The target is a DNA-binding NtrC family response regulator from Amaricoccus, possibly a single domain of it: MKTSLTSLEDILLLEDDALISLDTEDMLLSLGAGRVHVAHSLDEAEGIIARQKLDAAVLDLVIGAARSEDLARRLVEQSMPVIFASGYGDVGAIAEGLEHVPTVRKPYSAQALEAALAAAFSGYKMN

The starting nanobody, numbered sequentially like the target, is: DVQLVESGGGLVQPGGSLRLSCAASESIFRRKVMAWYRQGPGEQRELVAVIFSLGATTYADSVKGRFTISRDNAKNMVYLLMSNLRPEDTAVYYCNRLGREPWGQGTQVTVSS

Computed backbone of the complex, before any changes:
Amino acid sequence: MKTSLTSLEDILLLEDDALISLDTEDMLLSLGAGRVHVAHSLDEAEGIIARQKLDAAVLDLVIGAARSEDLARRLVEQSMPVIFASGYGDVGAIAEGLEHVPTVRKPYSAQALEAALAAAFSGYKMN
Amino acid sequence: DVQLVESGGGLVQPGGSLRLSCAASESIFRRKVMAWYRQGPGEQRELVAVIFSLGATTYADSVKGRFTISRDNAKNMVYLLMSNLRPEDTAVYYCNRLGREPWGQGTQVTVSS
């Protein structure tokens, strides 16, 4: 990407657990995010995406009874950096076209979250 | 005063090395993702390297393996160590809080025989 001026201002966080979302929001802000837009469901995430320009997304791979892979695919197709957060027992092949999406396993540290963000950022902002 | 001051540029032969420095005010630097950009003659500014607040880094493919970004959080400094320099690396180099105002004046790197 020769001419891209980019930002890490607005990050979508898809996480249905209130305590995990507060902790992760705090991590993202301390890592340099300007604002974190928390969604507790896919419907909330869709609403945020419709109203807000986003620079990156951290998506719980399994949220409630649903999986976030369809949302992730749309964001990746828009050249947005995306990472997945996976819990215990989240198994199965990652959907086609998402093999490059970094995944952090819960529970994750700020360092692991940062490393995943850097990897996702490289895939979309540095090439 | 909100300032970014780049330094360390100069004239160097192909294959040479330079170390760029960036002094940033604490309000720009603290806990933020910092980056080096460059702008060649008649070109738009392009991202070269990024360093995250805990030290994770990302590089443009054109400089990977040759350039190293680093930071000193205690001194509010960012560095770019450039090795094996090529004529196409000739540019004004800027450090920045990932594309946000303000921008410094930059430091000129010229690679020629």

All structures and changes in binding described here come from computation, not from measurement.

## Mutant 1: G99→H

G99, in the binder's CDR3, only grazes the target's T6. Replacing it with histidine is predicted to be deleterious, so the starting sequence remains the working design. H99 rests against target L5, but the binder's T58 loses its hydrogen bond to the backbone of target A118. The added bulk may shift the nanobody enough to disturb a distant contact.

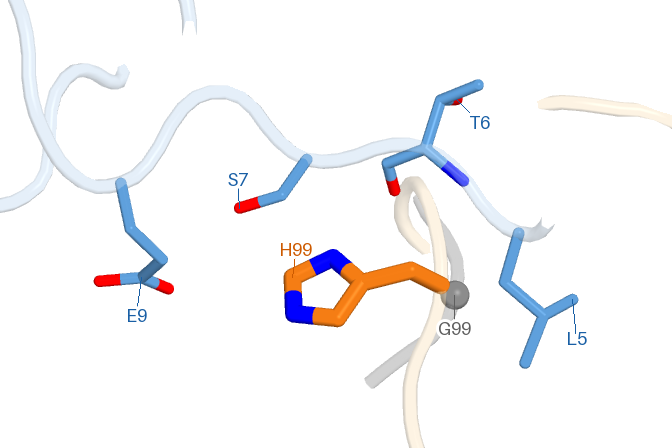
G99→H near target L5, T6, S7 and E9, with the old side chain gray, the new one orange and target residues blue. Only one of the repeated predictions is pictured each time, with dashes for its possible hydrogen bonds; only those that persist from model to model count as bonds in the text.

## Mutant 2: F52→Y

The ring of F52, in CDR2, lies against E114, L117, A118 and F121 on a target helix. With tyrosine here, the mutant ranks far worse, and no reliable bound arrangement emerges. Tyrosine adds only a hydroxyl, which suggests that this largely nonpolar site has no room or no partner for one.

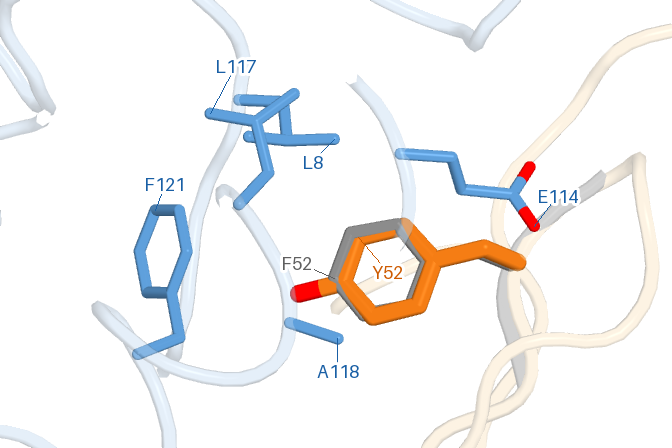
F52→Y with target L8, E114, L117, A118 and F121.

## Mutant 3: S53→I

S53 in CDR2 contacts target L31 and hydrogen-bonds to target E114 through both backbone and side chain. The swap to isoleucine is predicted to be neutral and is not kept. I53 retains the L31 contact and the backbone bond, while binder T58 gains a bond to the backbone of target S122. These may offset the loss of the serine hydroxyl.

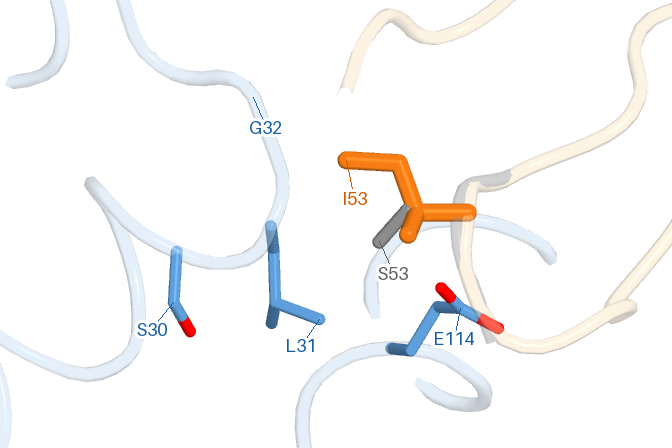
S53→I beside target S30, L31, G32 and E114.

## Mutant 4: S53→V

The same serine, between target L31 and E114, now becomes valine. This mutant ranks better and becomes the working design. V53 keeps the L31 contact and the backbone bond to E114. Binder T58 now leans on target A118, giving up its hydrogen bond there and its contact with M126. Valine and isoleucine touch the same residues, so the reason for their difference is uncertain, but the smaller branched side chain may fit L31 more comfortably.

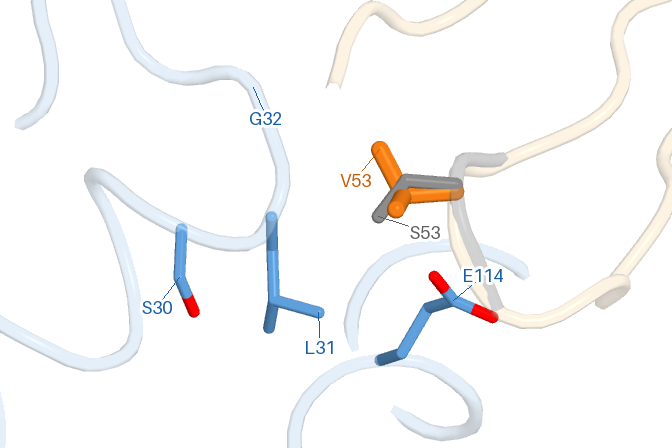
S53→V beside target S30, L31, G32 and E114.

## Mutant 5: F52→I + G99→F

In the working design, F52 touches target L8 as well as E114, L117, A118 and F121, while G99 brushes target L5 and T6. The pair of swaps is predicted to be strongly deleterious, and the complex cannot be modelled with confidence. Isoleucine may fill the ring's site poorly, and phenylalanine may crowd position 99. Either could be responsible.

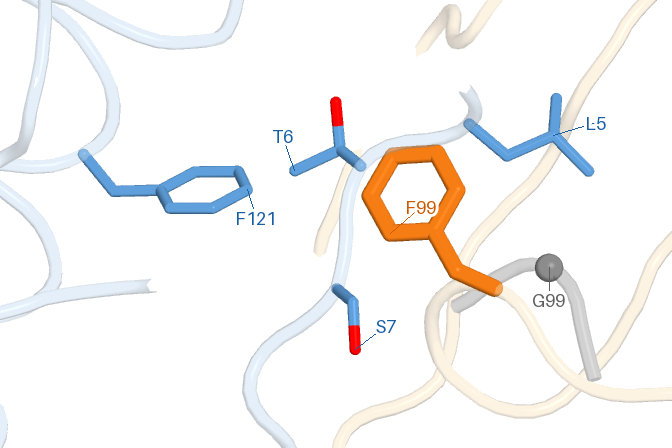
G99→F laid onto the earlier design's pose, near target L5, T6, S7 and F121.

## Mutant 6: L54→N + A56→T

Both swaps fall in CDR2. L54 lies across target L31, A110, Q111 and E114, A56 rests on E114, and each forms a backbone hydrogen bond to that glutamate. The mutant ranks far worse, with no dependable placement on the target. A polar amide may be a poor substitute for leucine, or branched threonine may strain the loop; this mutant cannot separate the two.

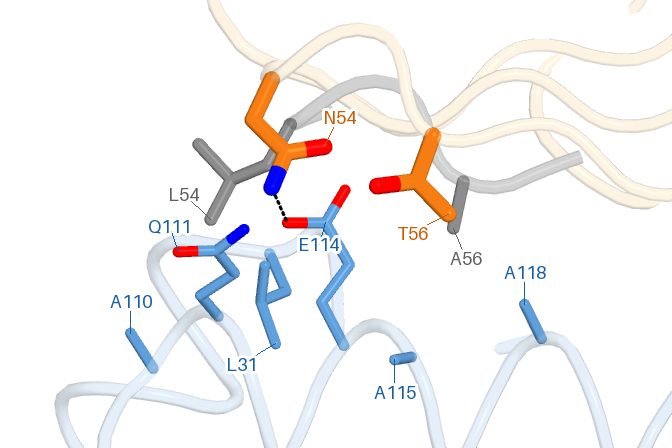
L54→N + A56→T with target L31, A110, Q111, E114, A115 and A118.

## Mutant 7: L54→I + L98→I

Two leucines become isoleucine: L54, which covers target L31, A110, Q111 and E114, and L98 in CDR3, which meets target S7, L8 and F121. The predicted effect is neutral, and the working design stays. I54 preserves the leucine's contacts, whereas I98 keeps only F121. Binder T58 and R100 also pack less against target A118 and E9, respectively. Both positions seem to tolerate a differently shaped hydrocarbon.

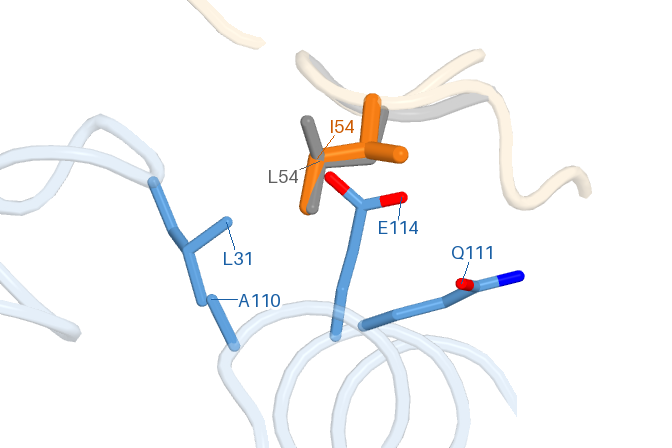
L54→I against target L31, A110, Q111 and E114.

## Mutant 8: G55→P + L98→E

G55 in CDR2 donates a backbone hydrogen bond to target E114, and L98 sits against target S7, L8 and F121. Together, the swaps are predicted to be strongly deleterious. P55 has no backbone NH to donate and hardly reaches E114. E98 keeps S7 and bonds to the L8 backbone but leaves F121, while binder V33 picks up L8. The lost bond to E114 is a plausible cause, as is a new charge near nonpolar residues and the acidic target E9.

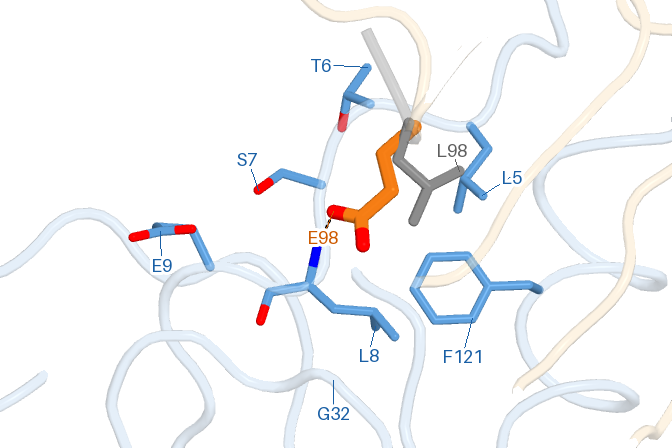
L98→E among target S7, L8, E9 and F121.

## Mutant 9: I28→L + R31→G

In CDR1, I28 has no lasting contact with the target, and R31 only skims target S30 and G32. This mutant ranks about level with the working design and is set aside. L28 is equally detached, G31 lightly touches target S30, L31 and G32, and binder T58 slips off target A118. Neither original side chain appears to contribute much.

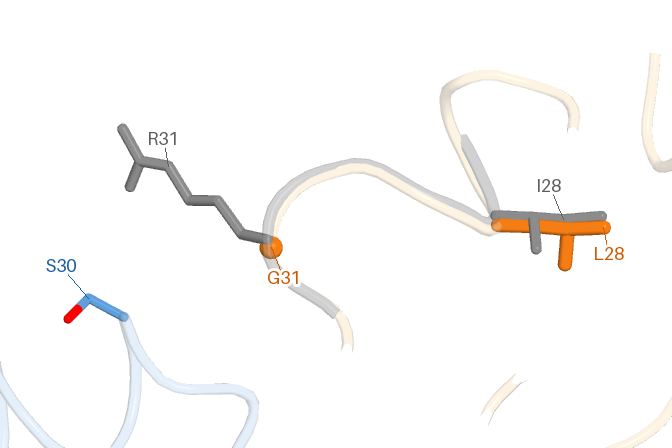
I28→L + R31→G, with target S30.

## Mutant 10: V53→A + G55→R

V53 contacts target L31, and both V53 and G55 hydrogen-bond to target E114 through the backbone. The double mutant ranks worse. Those interactions survive, though binder T58 loses contact with target A118, and R55 forms no salt bridge with E114. Alanine may cover L31 less well, or the loop may prefer glycine's flexibility at 55.

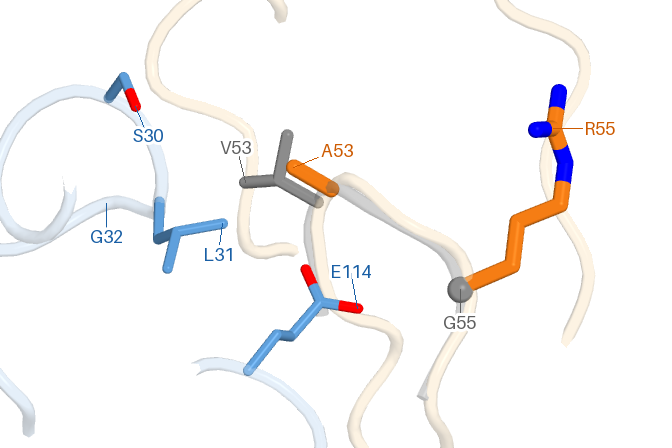
V53→A + G55→R near target S30, L31, G32 and E114.

## Mutant 11: L54→N

Here L54, spanning target L31, A110, Q111 and E114, is changed by itself. Asparagine is predicted to be strongly deleterious, again leaving no trustworthy model of the complex. This swap alone is therefore enough to account for mutant 6. Since isoleucine was tolerated in mutant 7, the site probably needs a nonpolar side chain more than it needs leucine's exact shape.

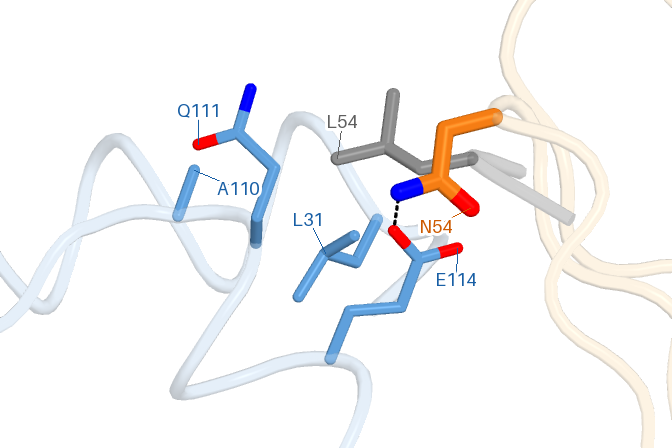
L54→N with target L31, A110, Q111 and E114.

## Mutant 12: R31→G + L98→P

R31 lies at the fringe, near target S30 and G32, while L98 contacts target S7, L8 and F121. The ranking is essentially unchanged, and neither swap is adopted. G31 stays peripheral, P98 only brushes target T6 and S7, and binder R100 loses its packing and salt bridge with target E9. That so much can go at no evident cost suggests that these CDR3 contacts are secondary.

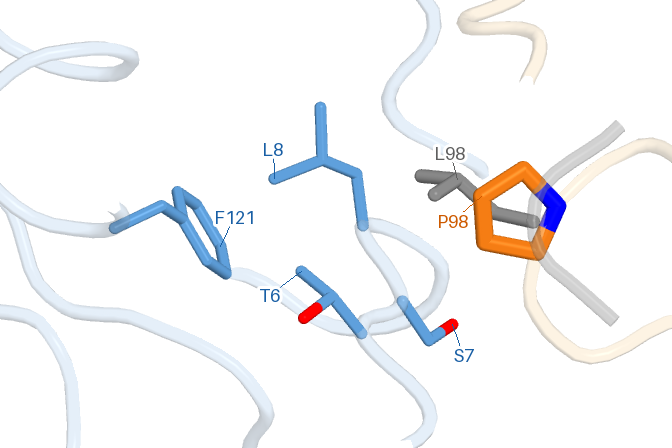
L98→P near target T6, S7, L8 and F121.

## Mutant 13: R31→D

This swap reverses the charge of R31, the CDR1 residue that grazes target S30 and G32. It is predicted to be neutral and is not carried forward. D31 makes only glancing contact with target S30, L31 and G32, so charge here seems to matter little.

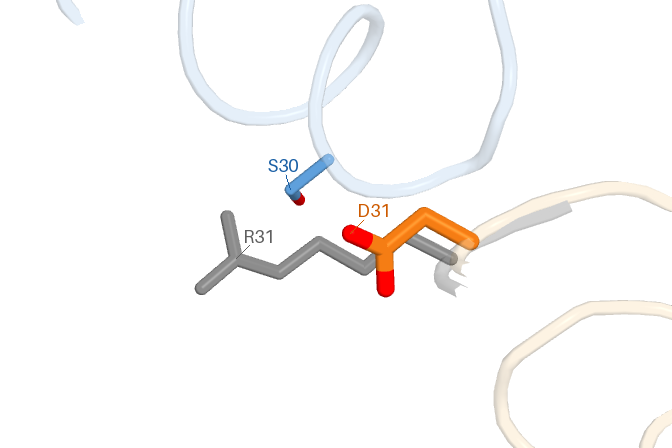
R31→D near target S30.

## Mutant 14: Y59→W

Y59, at the end of CDR2, is in faint contact with target M126. Tryptophan ranks about the same, leaving the working design as it is. W59 makes no persistent contact, so the larger ring probably lies outside the interface.

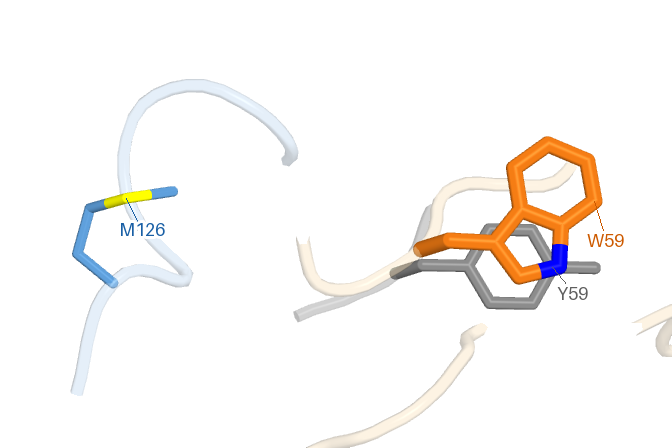
Y59→W near target M126.

## Mutant 15: R31→G + A56→N

R31 skirts target S30 and G32, while A56 rests on target E114 and bonds to it through the backbone. The combination is predicted to be beneficial, and both swaps enter the working design. N56 keeps those interactions, adds a side-chain hydrogen bond to E114 and reaches target A115. G31 remains marginal, and binder T58 loses its packing against target A118. Asparagine is the likelier source of the gain, since R31→G appeared in two neutral mutants, but it is not tested alone.

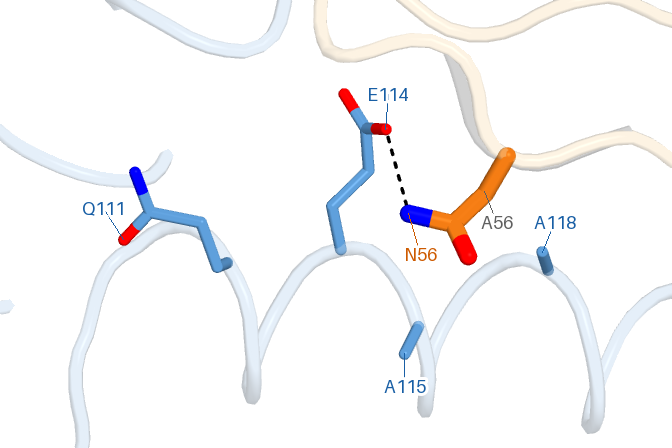
A56→N with target Q111, E114, A115 and A118.

## Mutant 16: G31→L + N56→G

G31 lightly touches target S30, L31 and G32, and N56 engages target E114 and A115. The mutant ranks far worse than the new working design. Leucine at 31 makes only slight contact, while G56 retains nothing but the backbone bond to E114. Losing asparagine's packing and side-chain bond is the likely cause, perhaps compounded by a looser loop, although a cost from the leucine cannot be excluded.

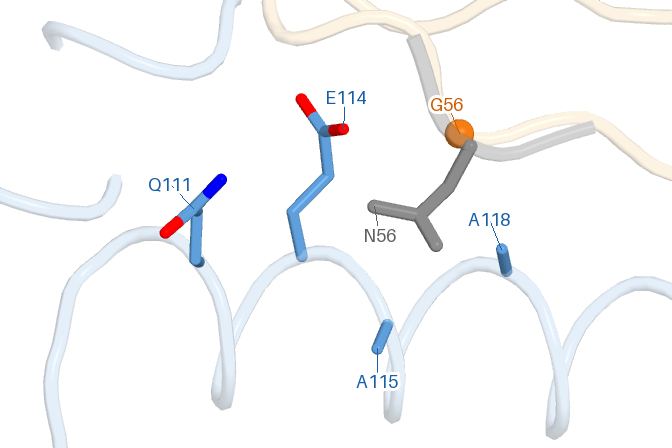
N56→G with target Q111, E114, A115 and A118.

## Mutant 17: R30→K + T58→V

R30 in CDR1 makes no stable contact, and T58 in CDR2 hydrogen-bonds to the backbone of target A118. These swaps are predicted to be beneficial, and the working design takes both. K30 stays clear of the target, but V58 nestles against target A118, F121, S122 and M126. Binder N56 also reaches A118, while L98 loses a contact with target T6. Exchanging threonine's hydroxyl for a methyl probably suits this mostly nonpolar patch, though the lysine's share is not isolated.

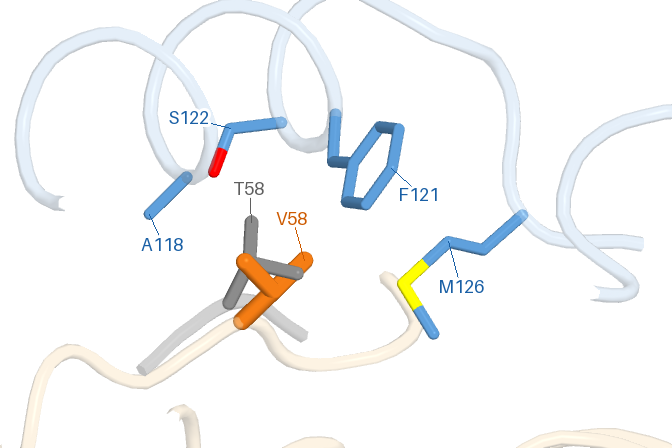
T58→V against target A118, F121, S122 and M126.

## Mutant 18: N56→A + V58→T

Two CDR2 residues revert to their starting identities: N56, which touches target E114, A115 and A118, and V58, which touches target A118, F121, S122 and M126. The mutant ranks worse and is discarded. A56 loses the side-chain bond to E114 and the contacts with A115 and A118, while T58 keeps only S122 and M126. Because K30 and G31 are still present, the result supports a joint contribution from N56 and V58.

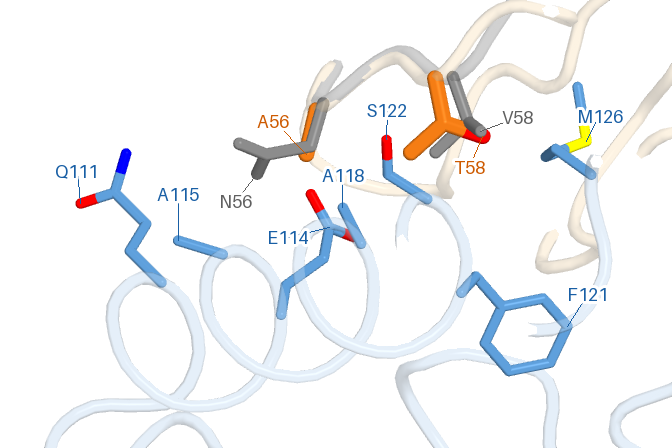
N56→A + V58→T along target E114, A115, A118, F121, S122 and M126.

## What the target asks of a binder

The best design is mutant 17, which carries R30→K + R31→G + S53→V + A56→N + T58→V. It ranks far better than the start, and its interface is predicted with confidence.

Its sequence is: DVQLVESGGGLVQPGGSLRLSCAASESIFKGKVMAWYRQGPGEQRELVAVIFVLGNTVYADSVKGRFTISRDNAKNMVYLLMSNLRPEDTAVYYCNRLGREPWGQGTQVTVSS

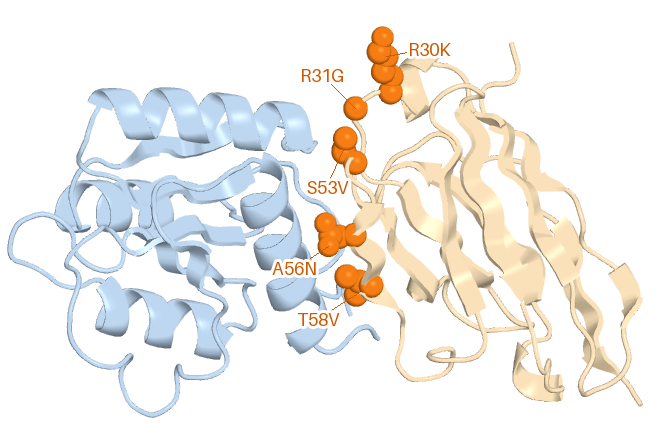
The final complex, with the target pale blue, the binder pale orange and side chains that differ from the start as orange spheres.

The predictions favor an interface carried by CDR2 along the target helix from A110 to S122. Target E114 is the polar anchor, accepting backbone hydrogen bonds from binder residues 53 to 56 and a side-chain bond from N56. Around it, the preferred binder side chains are nonpolar: phenylalanine at 52 against L8, L117, A118 and F121, valine at 53 against L31, leucine or isoleucine at 54 against L31 and A110, and valine at 58 against A118, F121 and M126.

The periphery appears more forgiving. Binder framework residues E46, L47 and A60 meet target M126 and N127, but were never varied. Binder positions 31 and 59 accept substitutions, and the contacts of L98 and the salt bridge from R100 to target E9 seem dispensable.

The predictions argue most clearly against tyrosine at 52, asparagine at 54 and histidine at 99. With less certainty, because these swaps came in pairs, they also disfavor isoleucine at 52, alanine at 53, replacing G55, shrinking N56, glutamate at 98 and phenylalanine at 99.